Nanobody substitutions against a bacterial SRPBCC family protein

Target, an SRPBCC family protein: MRIRRRVSIEAAPETVWDVITDLRRASEWAPGFDDYPFISPDWPQQGSKATWRYHAGPLSFDFDLTITESLRGEALQITNRSLFGQGLEVYSFTNSGGITTVWYDGSDQPNEARLIEMMDRTMAGLKTYCERRAKEGSA

Starting nanobody (numbered sequentially, not by an antibody scheme): QVQLQESGGGLVQPGGSLRLSCAASGFIDSFRLVRWYRQAPGEEREFVAFIFWDDDETNYADSVKGRFTISRDNGKNTLYLQMNSLKPEDTAVYFCVASHSLDAPSWGQGTQVTVSS

Computed backbone of the complex, before any changes:
Amino acid sequence: MRIRRRVSIEAAPETVWDVITDLRRASEWAPGFDDYPFISPDWPQQGSKATWRYHAGPLSFDFDLTITESLRGEALQITNRSLFGQGLEVYSFTNSGGITTVWYDGSDQPNEARLIEMMDRTMAGLKTYCERRAKEGSA
Amino acid sequence: QVQLQESGGGLVQPGGSLRLSCAASGFIDSFRLVRWYRQAPGEEREFVAFIFWDDDETNYADSVKGRFTISRDNGKNTLYLQMNSLKPEDTAVYFCVASHSLDAPSWGQGTQVTVSS
């Protein structure tokens, strides 16, 4: 399934990038992203790996993540592998006048309503979280 | 396997125009997002424009919006960057980058654009 989203965030692109890639704190802004059985020590460098464990009631599904492009504040590309197949996630970051736009393009993503809804909440949470951190940092 | 080759760079006077080409070879049906970046000496790399491969939706950096146009040539697997109203601050090496489902993004080697009187 193809998923395309964008969100405009009043924060520096490096701040937004750091929030997206800090998996151990992901649950602070992205509900359901709270179980990472493995994060390689070199995450989020290019070639680094992590495992996200998705919970659907009594069932769990592992998503194996590999970073294939890591340009802080500019670009992030991640492949994911699971029982649903292999997908590609492409993030691009553009900045204009202190507003960062995050462009997400997900191809071959699972066609699961719960996962799609989690993505939409994640984009909204990202905006709120980054803008709050930017405001607090400027105080 | 995907390979990219830029061409069309050169020396131009302020206010002039250039058209950059990015020729793609290999499995181009795997393309998702194709980007143009630029980098001036001693500067960090800067986003210029992108195009989504499947529906031709585009986006531009504010510094080039209204002056630059990204496009595709159907049937020849070539992307273009039309650069009008060029300014000295547009001087840079321009890179074409393709995100695709096969592996890490493919990068071209770059083409030099110099805007000077």

All structures, and all effects of substitutions on binding, were computed rather than measured.

The first design carried P105G in CDR3 and gave a large predicted loss. Pro105 had rested against the target's Glu69 and Gln77. With glycine, the binder could not be placed reliably, so there were no new contacts to interpret. Removing the ring takes away both packing surface and backbone rigidity, and either may have mattered. The starting nanobody remained the baseline.

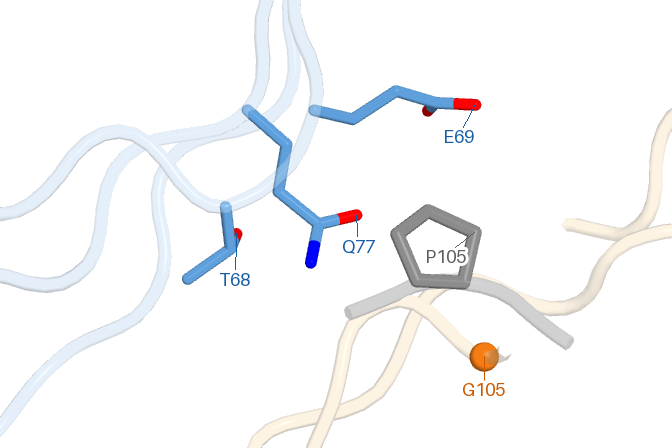
P105G beside target Thr68, Glu69 and Gln77, with the old side chain in gray, the new one in orange and target residues in blue. The close-ups each come from a single predicted structure, whose polar contacts are dashed; only those that persist from model to model count as bonds in the text.

R32T, in CDR1, left predicted binding about level. Arg32 had packed against and hydrogen-bonded to target Ser107, but it also lay near the like charge of target Arg2. Threonine only grazed this area, and the salt bridge from binder Arg45 to target Glu74 disappeared. Relief from repulsion may have offset the lost contacts. Arginine was kept.

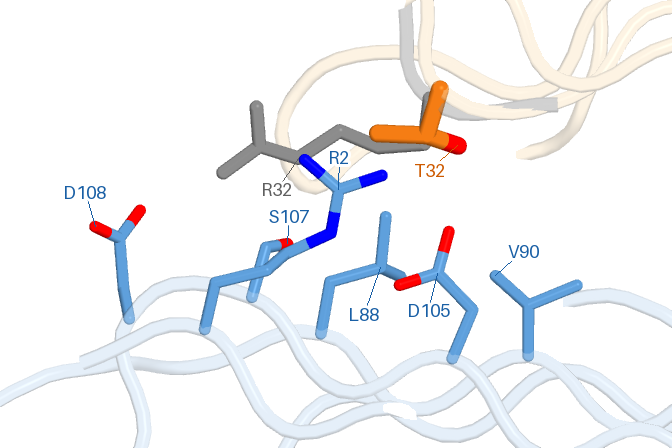
R32T among target Arg2, Leu88, Val90, Asp105, Ser107 and Asp108.

With F52N in CDR2, the design ranked about even with the baseline. Phe52 had lain against target Arg4 and Asp105; asparagine still met Arg4 and hydrogen-bonded to Asp105. Among other shifts, binder Arg32 gained a salt bridge to target Asp108, while binder Asp54 lost one to target Arg4. These exchanges appeared to cancel, and the substitution was not adopted.

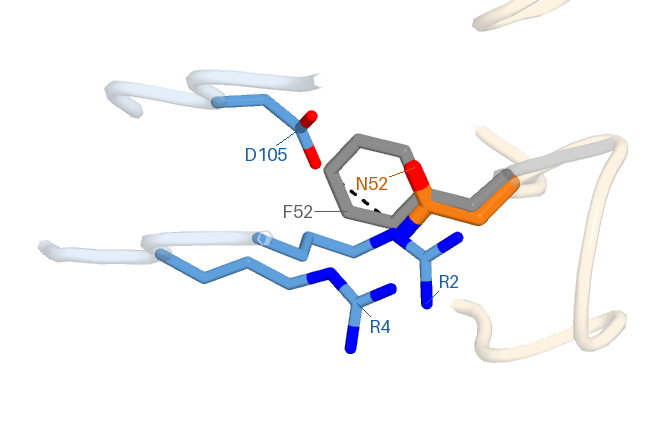
F52N near target Arg2, Arg4 and Asp105, with the old binder laid onto the new pose.

N59V, also in CDR2, came out far ahead in the prediction. Both asparagine and valine packed against target Trp103, so the likely difference was the quality of that contact. A compact nonpolar side chain suits an indole ring, whereas an amide pays a price for being shielded from water. Binder Arg32 also traded its hydrogen bond to target Ser107 for a salt bridge to target Asp105. This design became the baseline.

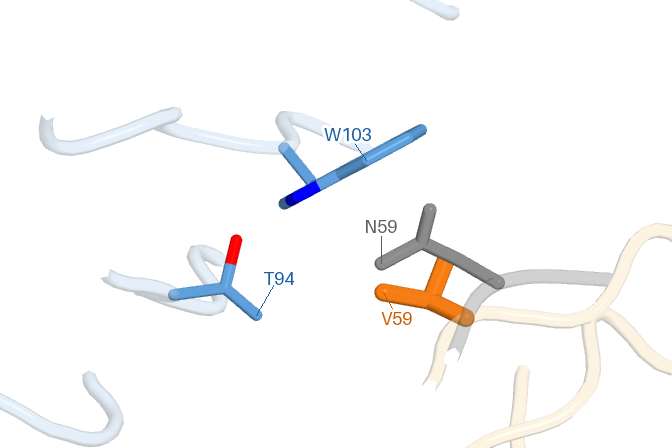
N59V beside target Thr94 and Trp103.

Adding F52Y made the modelled interaction stronger. In this baseline Phe52 touched target Arg4, Trp103 and Asp105, while tyrosine packed against just Arg4 and Asp105. No new hydrogen bond appeared, so the contacts did not explain the gain, though a ring with a polar edge may suit these charged neighbours. Tyr52 was carried forward with Val59.

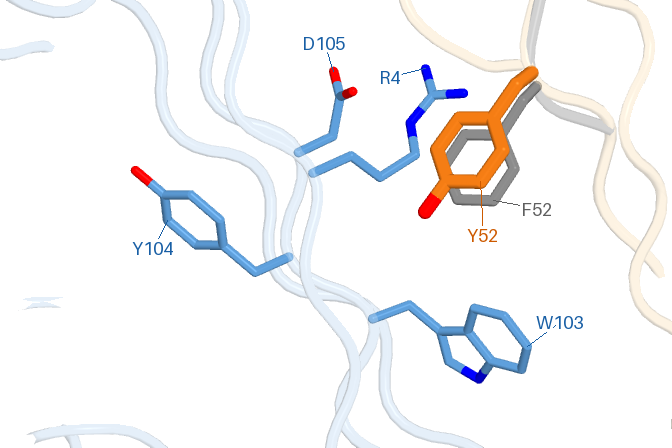
F52Y with target Arg4, Trp103, Tyr104 and Asp105.

P105A, in CDR3, ranked lower than the baseline. Alanine preserved proline's contact with target Glu69 but lost the one with Gln77. Together with the glycine result, this suggested that the full ring was useful for reaching both residues, and perhaps for shaping the loop. Proline stayed.

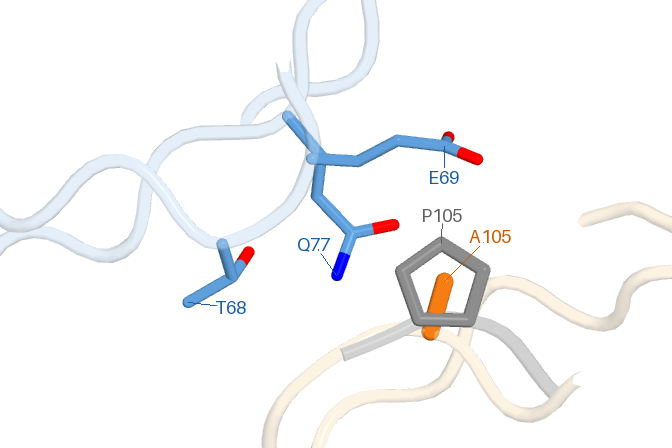
P105A next to target Thr68, Glu69 and Gln77.

The CDR2 substitution D54E made no appreciable difference to the prediction. Asp54 had formed salt bridges with target Arg2 and Arg4. The longer glutamate paired with and packed against Arg2 alone, while binder Glu57 picked up Arg4. Both arginines thus still had an acidic partner, which probably explained the tie. The baseline kept aspartate.

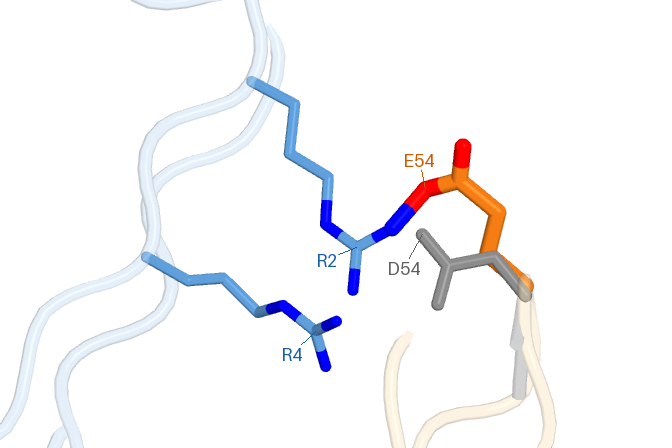
D54E beside target Arg2 and Arg4.

V59R, in CDR2, produced a large predicted loss. Valine had sat against target Thr94 and Trp103, but arginine scarcely reached Trp103. Binder Asp62 also came away from target Ser96, and binder Ser99 from target Val90. A long, charged side chain seemed poorly suited to a spot that had favored a small hydrophobic one, and valine was retained.

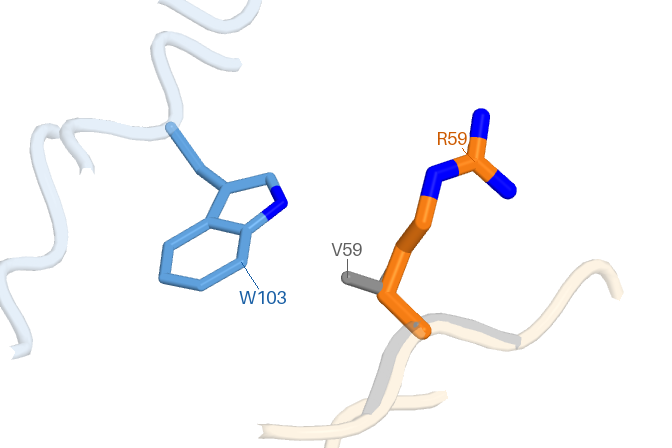
V59R near target Trp103, with the old binder laid onto the new pose.

The design with Y52Q in CDR2 came out far behind in the prediction. Glutamine hydrogen-bonded to target Asp105 and leaned on Arg2, giving up tyrosine's packing against Arg4 and Asp105. Target Arg4 lost its salt bridge with binder Asp54, although it gained one with binder Glu57. The new polar contacts apparently could not replace the ring, and the design was dropped.

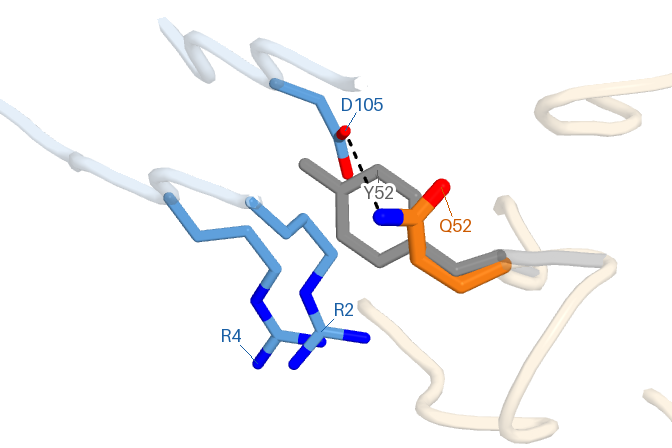
Y52Q with target Arg2, Arg4 and Asp105, the old binder superimposed on the new pose.

D54L, in the same loop, weakened the modelled interaction. Leucine packed against target Arg2 but could not reproduce aspartate's salt bridges to Arg2 and Arg4. Binder Glu57 paired with target Arg4, just as it had with D54E. Since glutamate had been tolerated, the missing negative charge was the likeliest cause. Asp54 remained.

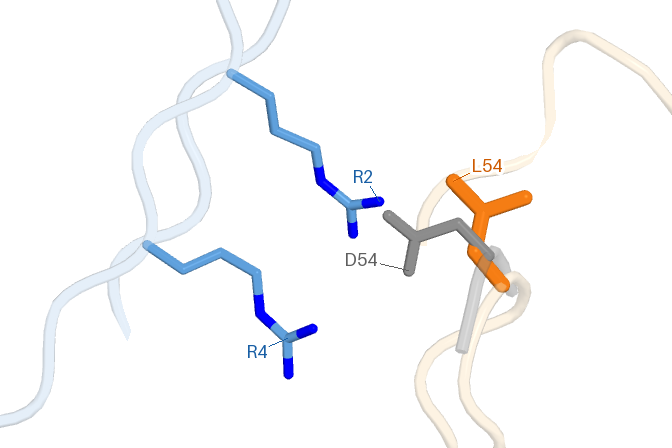
D54L beside target Arg2 and Arg4.

F50Y, in CDR2, ranked below the baseline. Phe50 had packed against target Ser92 and Trp103, whereas tyrosine contacted target Asp105 and hydrogen-bonded to it. The binder shifted on the target, and its Asp54 and Asp55 lost their salt bridges to target Arg4. Accommodating the hydroxyl may have drawn the binder out of a more favorable arrangement. The substitution was not kept.

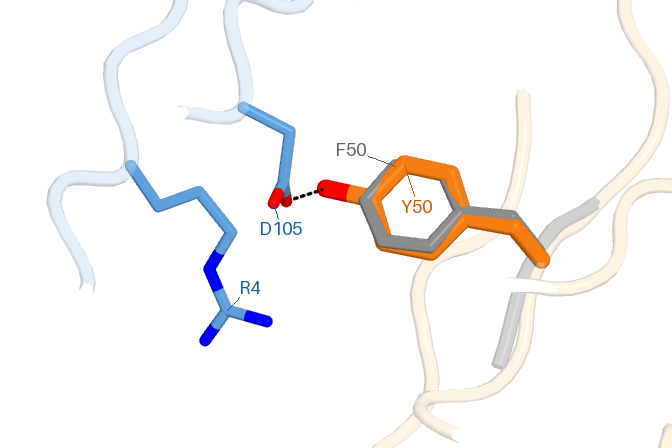
F50Y near target Arg4 and Asp105, with the old binder laid onto the new pose.

With F50L, the modelled interaction became much weaker. Leucine only brushed target Ser92 and no longer packed against Trp103. Binder Glu44 also came close to the like charge of target Glu14. Both replacements at position 50 had given up the tryptophan contact, suggesting that an unmodified phenyl ring fitted this surface best of the three. Phe50 stayed.

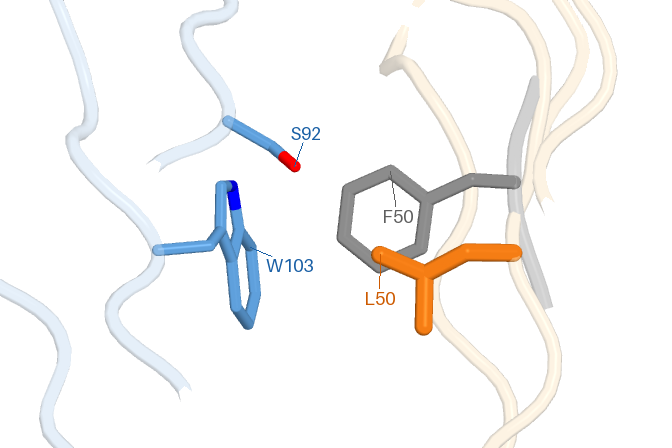
F50L beside target Ser92 and Trp103.

Y52L, in CDR2, brought a large predicted loss. Tyrosine's packing against target Arg4 and Asp105 shrank to a glancing contact with Arg4, and binder Asp54 lost its salt bridge to that arginine. Hydrophobicity alone seemed insufficient, perhaps because branched leucine lacks the flat face that a ring can offer an arginine. The baseline was unchanged.

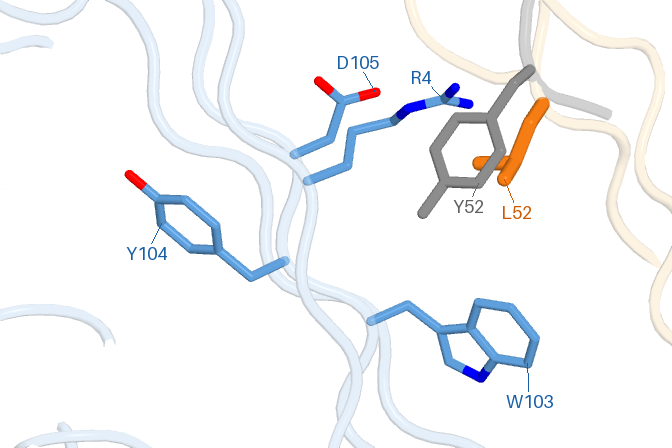
Y52L with target Arg4, Trp103, Tyr104 and Asp105.

Y52N ranked far lower than the baseline. Asparagine hydrogen-bonded to target Arg2 and Asp105 but did not pack against Arg4. Binder Asp54 also lost target Arg4, and binder Asp62 lost target Ser96. Asparagine had earlier tied with phenylalanine, but that was before Val59 was introduced, and it had then kept the Arg4 packing. The difference may reflect both that contact and the higher bar set by tyrosine, which was retained.

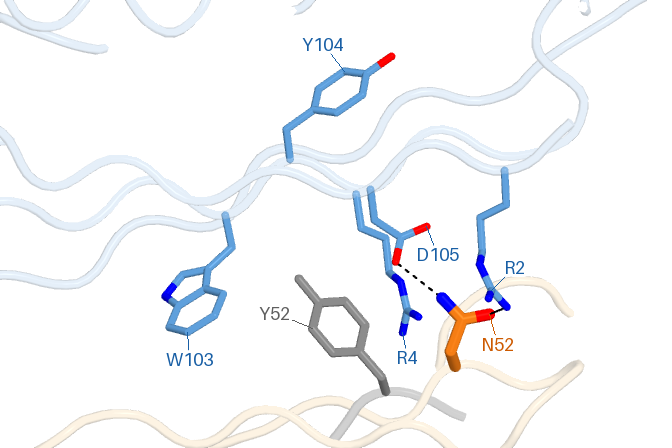
Y52N among target Arg2, Arg4, Trp103, Tyr104 and Asp105.

L102Y, in CDR3, gave a predicted gain. Leu102 had made no consistent contact with the target. Tyrosine lay across target Thr79, Gln86, Gly87 and Leu88, hydrogen-bonded to Asp108 and made a backbone hydrogen bond with Thr79. Its broad ring and hydroxyl probably suited this partly polar surface well enough to outweigh the packing lost elsewhere: binder Leu33 and Ser99 left target Val90, and binder Ala104 left target Thr68. The substitution was kept.

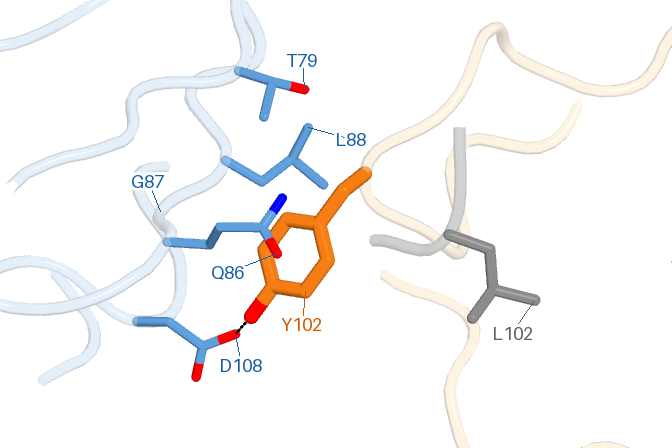
L102Y with target Thr79, Gln86, Gly87, Leu88 and Asp108, the old binder superimposed on the new pose.

The best design combined F52Y, N59V and L102Y. It ranked far higher than the starting nanobody, and its interface was predicted with confidence.

Final sequence: QVQLQESGGGLVQPGGSLRLSCAASGFIDSFRLVRWYRQAPGEEREFVAFIYWDDDETVYADSVKGRFTISRDNGKNTLYLQMNSLKPEDTAVYFCVASHSYDAPSWGQGTQVTVSS

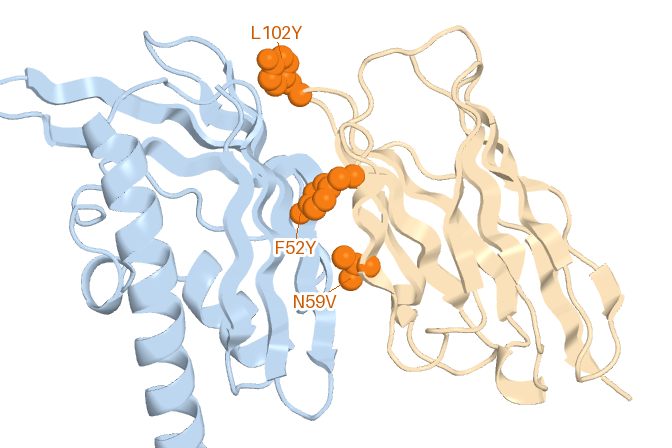
The whole final complex, with the target in pale blue, the binder in pale orange and the side chains that differ from the start as orange spheres.

Against this largely beta-strand surface, the predictions favored nonpolar packing on target Trp103, supplied by a phenyl ring at binder position 50 and a compact hydrophobic side chain at 59. At 52 they favored tyrosine, lying against target Arg4 and Asp105. The target's Arg2, Arg4 and Arg6 were met by an acidic stretch of the binder, Asp54, Asp55 and Glu57. Of those, only position 54 was varied, and either acid served.

In CDR3, the predictions favored proline at 105 against target Glu69 and Gln77, and tyrosine at 102 to engage the patch around target Thr79 and Leu88. Binder Arg35 and Arg45 paired with target Glu69 and Glu74 but were never substituted, while binder Arg32 could be exchanged for threonine in the starting design at little predicted cost.

The changes to avoid, by these predictions, were shrinking Pro105, replacing the acid at 54 with leucine, placing arginine at 59, putting tyrosine or leucine at 50, and trading Tyr52 for leucine or an amide. A new hydrogen bond at 50 or 52 brought no predicted gain when it came at the expense of existing ring packing.